Side-chain substitutions in a minibinder against a Devosia deaminase-reductase domain protein

The target is a bacterial bifunctional deaminase-reductase C-terminal domain-containing protein from Devosia, and the sequence used may be just one domain of it. Its site is made mostly of helices and loops, with aromatic side chains contributed by strands as well.

Target sequence: MAEVVFFQALSQDGFVTDADGSAAWQGPYFIPELGFHDFIAGVTAVIIAHATYDRIAAGGKWPYGAVAGVVPTDRPLADIGAPVTAVAGDLAAVVAAARDEGNGTVWVQGDTDLAMRLVAAGLVDRLELFVMPLTLGHGTEHIDRHHLPGFALGGSTNFANGVTKVVYVRG

The starting minibinder, 64 residues long: SLEEIARLVVKAKEEANRLGDEADAEKKRTGKPADLSEDTKPFIFFAYYLYEMFLVLIEKRRRQ

Folding the sequences together gives this model.
């Protein structure tokens, strides 16, 4: 069965973006040892917000090849020949459509608001959170990783650059 | 610096687009999906992931 995974970096105090709305602060901490290569190898579908799809479509190229995109929206999507589906209605329908694309990983790419709505709806099986060794103090997108009802700690891994991967599983 | 990383992120996305174009051209020529290396798929995915991460900084640079 396809596993629905939210893969996300955040500061020690839970921020995804800084005060300007930028996630660029995360960049220096993304090293190969975090396992993004292996995570991507297993992806069979992505769930992405309409605004993110619009940015991709404006560039004219679907970057995920044969990996299907599912966009929760009741509006038409720009047609660039990409394997994307607009799914209106409840979030359970969005996830069901993504799971139907294969038995690998459904990558919840975002945005953060969409991902956390999926988490709150009980539609995410696993969170892989990468806690970067930095306190931002404030920002414009936040994940309260200490209040994830229905999830249990599945493990943690410390990396040499100070990043801690924390895995939460529904249980 | 973050500005230097942002420049590299833009170049990585441009390279990811070029690789995608090559794969599309190969598929059109042969009628078969391109045989991408096991490193090419995650590179393309990661380049776009980094681009979204740096989007605000990249857009700020364009307006200056």
């Amino acid at each position: 069965m396809a596993e629905v995974v939210f893969f996300q970096a955040l500061s020690q105090d839970g921020f995804v973006t800084d005060a300007d709305g930028s996630a660029a602060w995360q960049g220096p901490y993304f090293i190969p040892e975090l396992g993004f290569h292996d995570f991507i190898a297993g992806v069979t579908a992505v769930i992405i917000a309409h605004a993110t799809y619009d940015r991709i479509a404006a560039g004219g190229k679907w970057p995920y090849g044969a990996v299907a995109g599912v966009v929760p929206t009741d509006r038409p999507l720009a047609d660039i020949g990409a394997p994307v589906t607009a799914v209106a209605g409840d979030l359970a329908a969005v996830v069901a459509a993504a799971r139907d694309e294969g038995n690998g990983t459904v990558w919840v790419q975002g945005d953060t608001d969409l991902a956390m709505r999926l988490v709150a709806a009980g539609l995410v099986d696993r969170l892989e959170l990468f806690v970067m060794p930095l306190t931002l103090g404030h920002g414009t997108e936040h994940i309260d990783r200490h209040h994830l009802p229905g999830f249990a700690l599945g493990g943690s891994t410390n990396f040499a650059n100070g990043v801690t991967k924390v895995v939460y599983v529904r249980g | 610096s973050l500005e230097e990383i942002a420049r590299l992120v833009v170049k990585a996305k441009e390279e990811a687009n070029r690789l995608g174009d090559e794969a599309d051209a190969e598929k059109k020529r042969t009628g078969k999906p391109a045989d991408l290396s096991e490193d090419t798929k995650p590179f393309i995915f990661f380049a776009y992931y980094l681009y979204e991460m740096f989007l605000v900084l990249i857009e700020k640079r364009r307006r200056q």

All structures and binding outcomes here are computational predictions, not measured by experiment. Each step makes one substitution in the running best, which at first is the starting design.

Step 1 is Y to I at position 49, in the binder's second helix, where the tyrosine rests against target F30, F36 and W107. In the model, this seems to hurt binding. The variant cannot be placed reliably on the target, so there are no new contacts to read. A short, branched side chain probably cannot span those aromatic residues as the ring does.

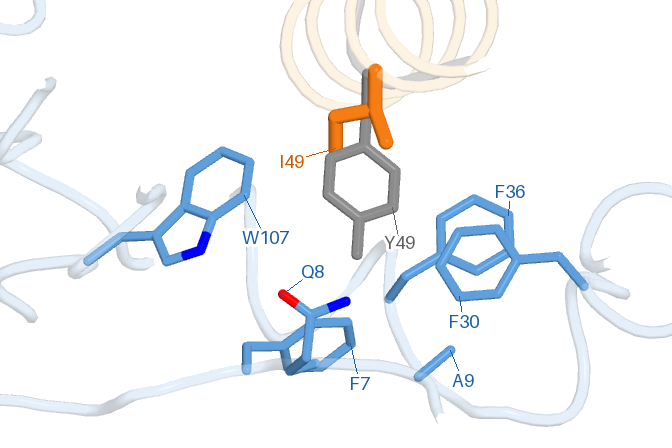
Y to I at binder position 49, with the old side chain gray, the new one orange, and target residues including F30, F36 and W107 blue. Only one of the repeated predictions is pictured each time, with dashes for its possible hydrogen bonds; the text counts only contacts that most of the models share.

Step 2 is Y to V at position 49, replacing the same tyrosine beside target F30, F36 and W107. This is expected to weaken the complex. Again no dependable binding arrangement emerges, and since valine is smaller than isoleucine, the same lack of reach is a likely cause.

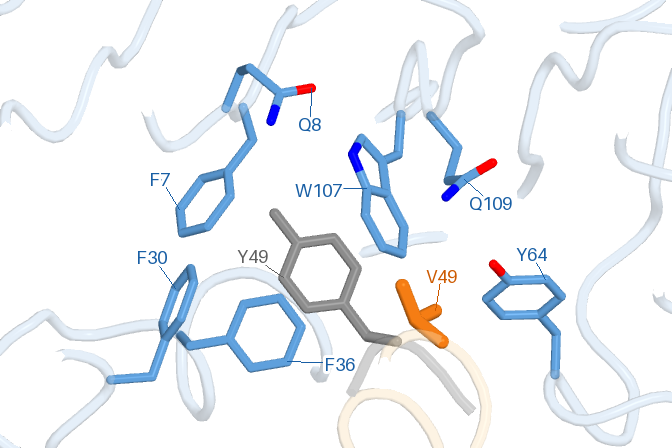
Y to V at position 49, among target residues including F30, F36, Y64 and W107.

Step 3 is E to K at position 38, a charge reversal at a second-helix residue that only grazes target H37. Predicted affinity roughly holds, and the starting design remains the running best. The lysine also just grazes H37, which suggests that this position is too peripheral for its charge to matter much.

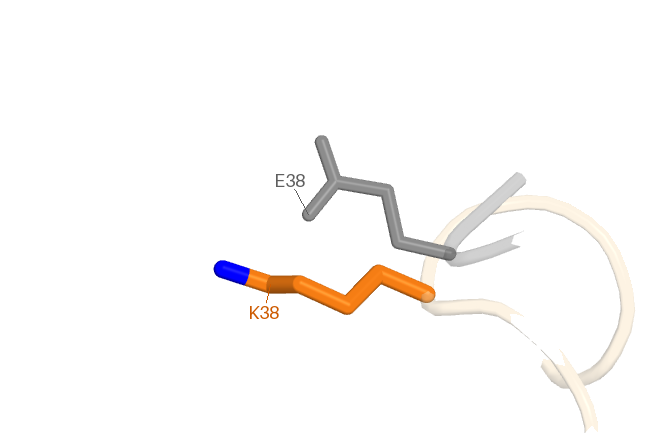
E to K at position 38, with no target residue near enough to be drawn.

Step 4 is L to R at position 55, where the second-helix leucine lies against target R55 (the shared number is a coincidence). The binder bearing this arginine is predicted to outperform the running best, and the substitution is carried forward. The new side chain still lies against target R55, bringing like charges close together. That would normally count against it, but the flat guanidinium groups of arginines can stack, which might offset the repulsion. The contacts alone do not explain the gain.

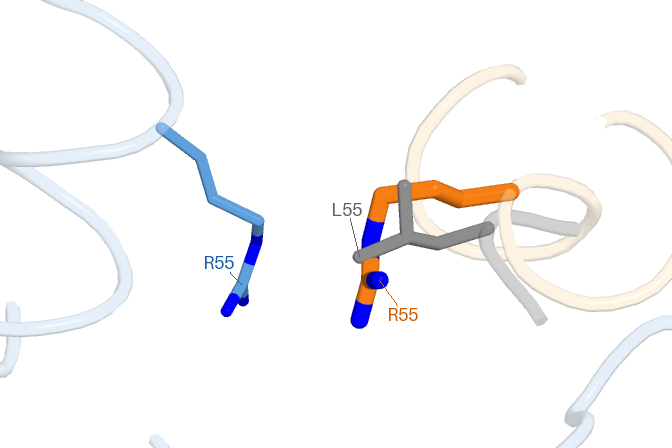
L to R at binder position 55, beside target R55.

Step 5 is V to P at position 56, where the second-helix valine sits against target loop residues G21 and S22. Judging by the prediction, binding suffers, so valine stays. Proline keeps only the S22 contact, while binder L57 loses target A24 and binder K60 loses its salt bridge to target D20. New hydrogen bonds, from binder K41 to the backbone of target I40 and V43 and from the binder's M53 backbone to target S22, apparently do not compensate. Proline lacks a backbone NH and may distort this end of the helix.

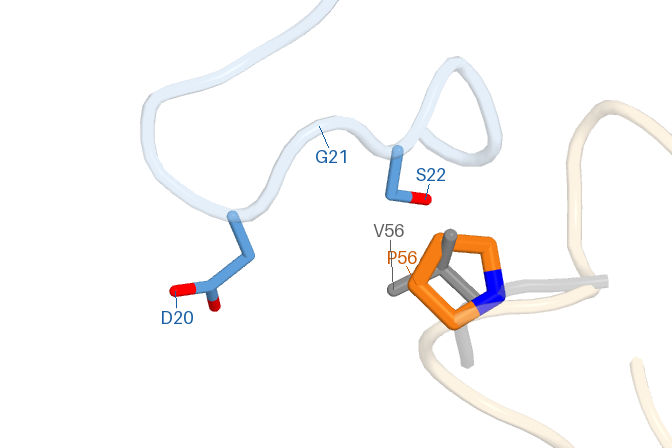
V to P at position 56, with target D20, G21 and S22.

Step 6 is D to T at position 21, in the first helix, where the aspartate forms a salt bridge with target K61. This is expected to leave the complex about as strong as before, and it is not adopted. Threonine makes only glancing contact with K61. The bridge may be worth little, as is common for charge pairs exposed to water.

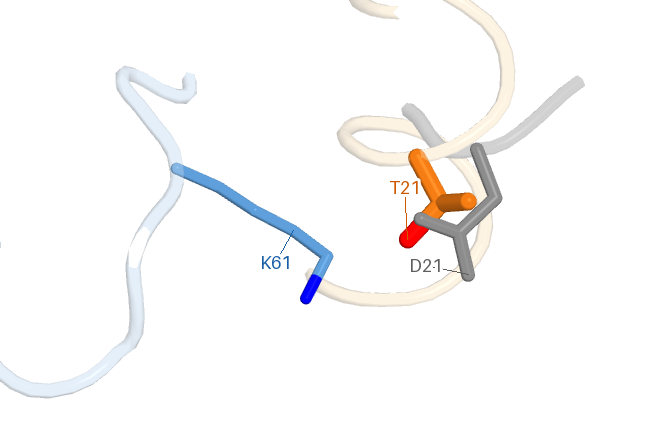
D to T at position 21, next to target K61.

Step 7 is M to W at position 53. This second-helix methionine nestles against target A23, Q26 and F30, and its backbone hydrogen-bonds to the backbone of target A23 and A24. With the substitution, predicted affinity falls sharply, and methionine stays. The model finds no trustworthy placement for the variant. Where the two backbones come this close, there is probably room for a flexible methionine but not for a rigid, bulky indole.

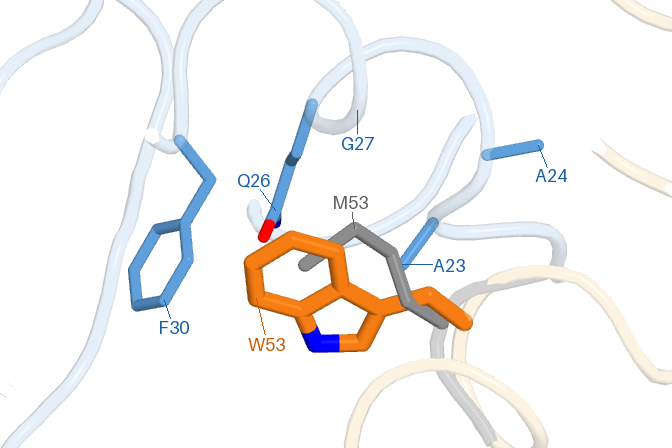
M to W at position 53, with target A23, A24, Q26, G27 and F30.

Step 8 is R to K at position 55, replacing the binder arginine that lies along target R55. The lysine variant is predicted to underperform the running best. Lysine still contacts target R55, but binder D24 loses its salt bridge to target K61. Positive charge alone does not appear to be what helps here, which fits a role for the guanidinium group.

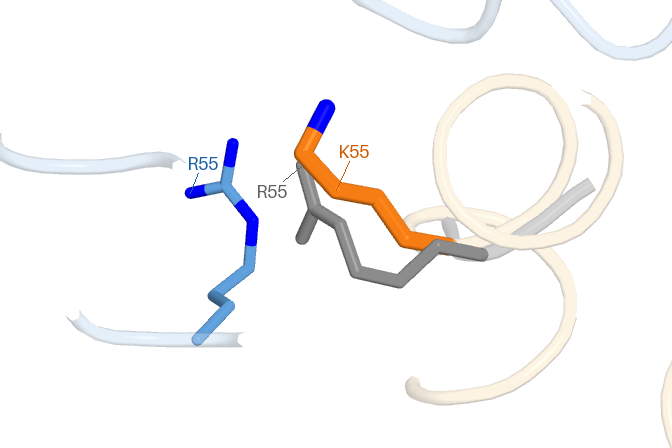
R to K at binder position 55, beside target R55.

Step 9 is Y to L at position 49, returning to the tyrosine that meets target F30, F36 and W107. Modeled binding seems to get worse, and tyrosine is retained. Leucine only brushes target W107 and Q109. Taken with isoleucine and valine, this suggests that being hydrophobic is not enough, and that the position needs the size or flat face of a ring.

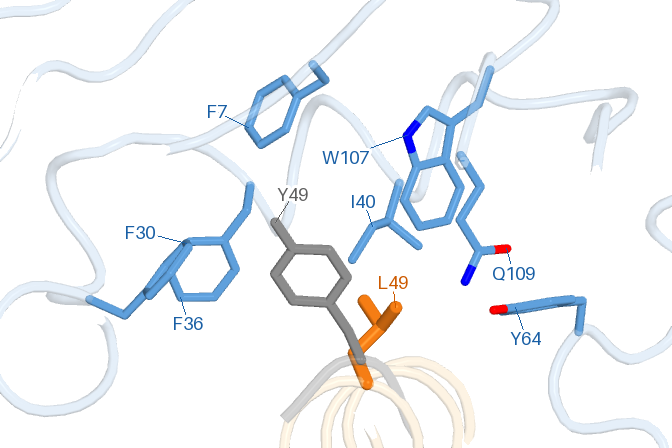
Y to L at position 49, among target residues including F30, F36, W107 and Q109.

Step 10 is R to Q at position 55, again replacing the side chain that rests on target R55. A weaker complex is expected, so arginine stays. Glutamine removes the like-charge pairing but hardly reaches the target arginine. The lost contact plausibly costs more than the relief from repulsion returns.

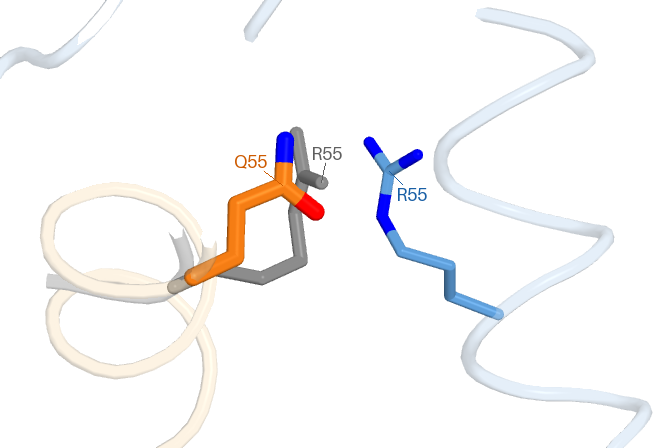
R to Q at binder position 55, beside target R55.

Step 11 is V to Q at position 56, where valine contacts target G21 and S22. Computed affinity decreases as a result, and the running best is unchanged. The modeled arrangement is too uncertain to show why, though a longer, polar side chain may fit poorly so near the loop's backbone.

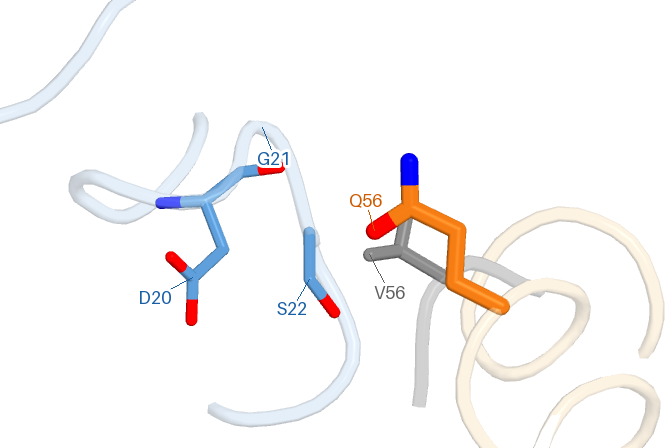
V to Q at position 56, with target D20, G21 and S22.

Step 12 is P to Y at position 42, early in the second helix, where proline touches target H37 and I40. The binder with tyrosine is predicted to beat the running best and takes its place. The new ring lies against target H37. Elsewhere, binder F45 gains target F36 and loses V67, binder Y48 gains target K61, binder I44 loses target P63, and binder M53 loses its backbone hydrogen bond to target A23. These mixed shifts leave the cause open, but tyrosine may offer the histidine a broader surface, and removing proline may let the helix settle differently.

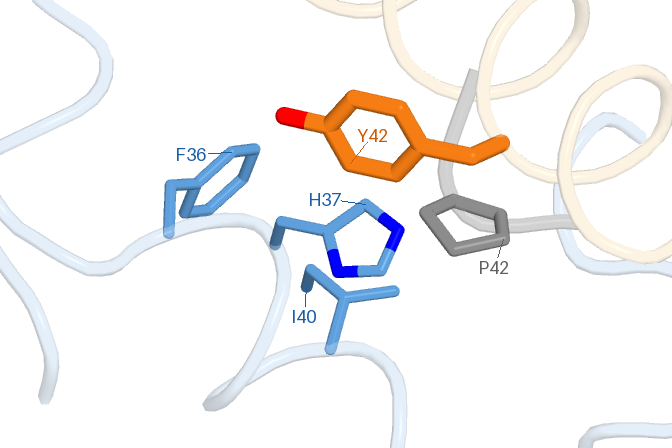
P to Y at position 42, with target F36, H37 and I40.

Step 13 is F to I at position 45, one helical turn along, where phenylalanine contacts target F36, I40, Y64 and W107. In the model this seems to help binding, and it is carried forward. Isoleucine keeps only I40 and Y64, and binder Y48 loses target K61. However, binder Y42 now reaches target F36 and I40, and binder I44 regains target P63. The smaller side chain probably lets its neighbors fit more closely, so the benefit may depend on having Y42.

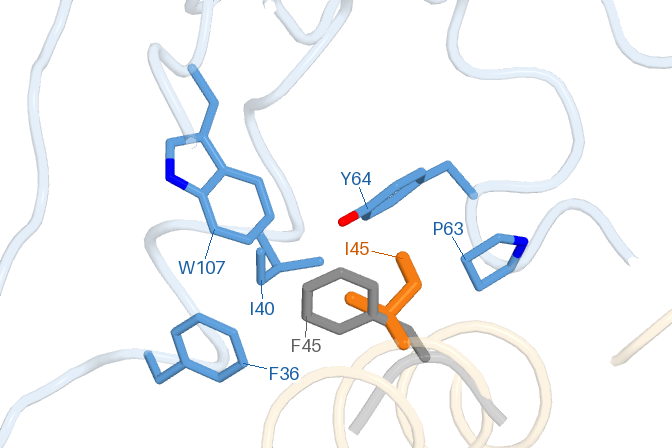
F to I at position 45, with target F36, I40, P63, Y64 and W107.

Step 14 is V to N at position 56, where valine still sits against target G21 and S22. This is expected to loosen the complex and is not kept. Asparagine preserves those contacts and adds hydrogen bonds to the backbone of target D20 and G21, while binder Y48 loses target Y64. An amide must shed water to form such bonds, and here they may not repay that cost.

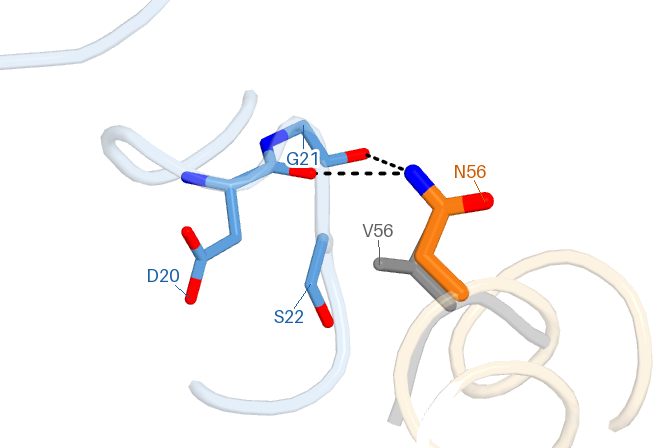
V to N at position 56, with target D20, G21 and S22.

Step 15 is V to P at position 56 again, replacing the valine against target G21 and S22 in a binder that now has Y42 and I45. Predicted affinity drops, and valine remains. This time proline keeps contact with both target residues, and the binder's M53 backbone again gains a hydrogen bond to target S22. The contacts do not account for the drop, but a loss in both backgrounds is consistent with proline straining the helix.

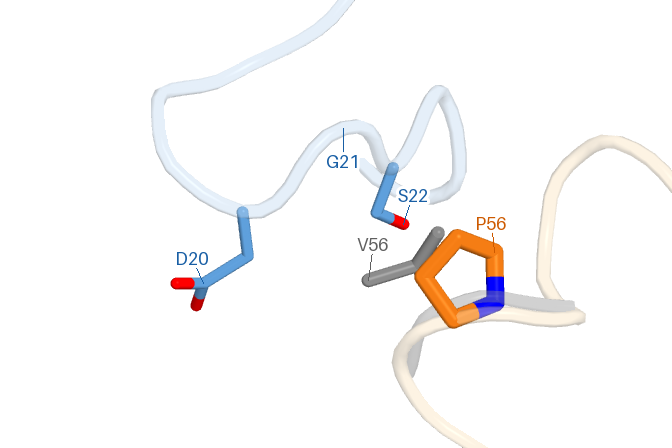
V to P at position 56, shown with target D20, G21 and S22.

Step 16 is G to I at position 20, in the first helix, where glycine scarcely reaches target K61. The binder bearing isoleucine is predicted to outperform the running best, and the substitution is kept. Isoleucine rests against target K61, and binder I45 picks up target W107. Binder D24 loses its salt bridge to K61, and binder Y48 loses target I56 and Y64. The gain may come from covering the hydrocarbon part of the lysine, from replacing a flexible glycine within a helix, or from both.

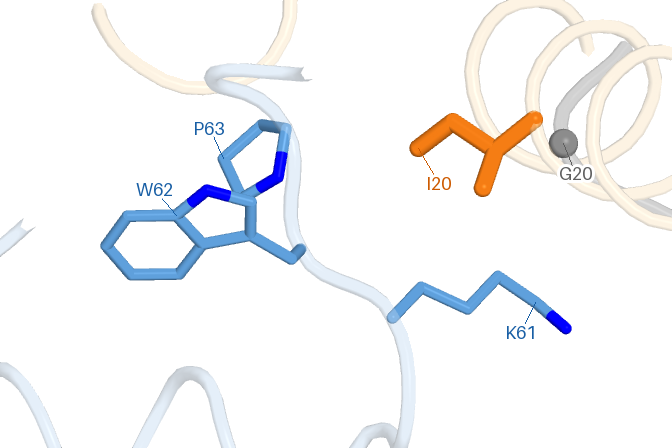
G to I at position 20, with target K61, W62 and P63.

The best design overall carries G to I at position 20, P to Y at position 42, F to I at position 45 and L to R at position 55. It is predicted to bind far better than the starting design, and its interface is modeled with confidence.

Final sequence: SLEEIARLVVKAKEEANRLIDEADAEKKRTGKPADLSEDTKYFIIFAYYLYEMFRVLIEKRRRQ

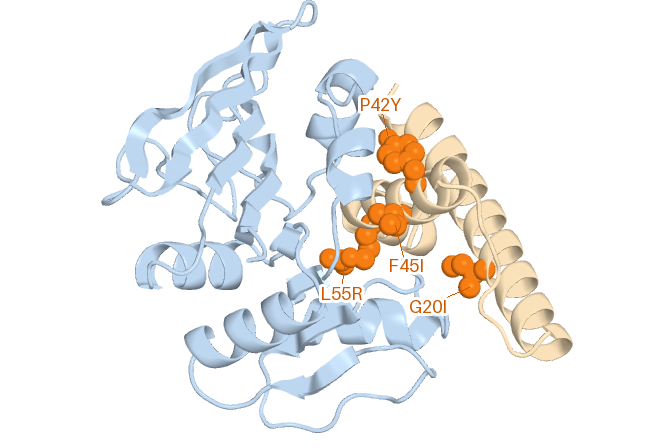
The whole final complex, with the target pale blue, the binder pale orange, and the side chains that differ from the start as orange spheres.

For this target, the predictions favor a binder whose second helix presents a closely fitted, largely hydrophobic face. At its center, they prefer the aromatic Y49 against target F30, F36 and W107, and the slender M53 against target A23, Q26 and F30. Nearby, they favor tyrosine at binder position 42 against target H37, together with the compact isoleucine at 45. Binder F46, Y48, F54 and L57 also contribute contacts, but they are never varied, so their preferences are unknown.

Around that center, the predictions favor a small nonpolar valine at binder position 56 against target G21 and S22, arginine at 55 against the target's own R55, and isoleucine at 20 against target K61. Charge at binder positions 21 and 38 seems to matter little in the variants tried. The choices the predictions disfavor are smaller aliphatic residues at 49, proline or an amide side chain at 56, leucine, lysine or glutamine in place of arginine at 55, and above all tryptophan at 53.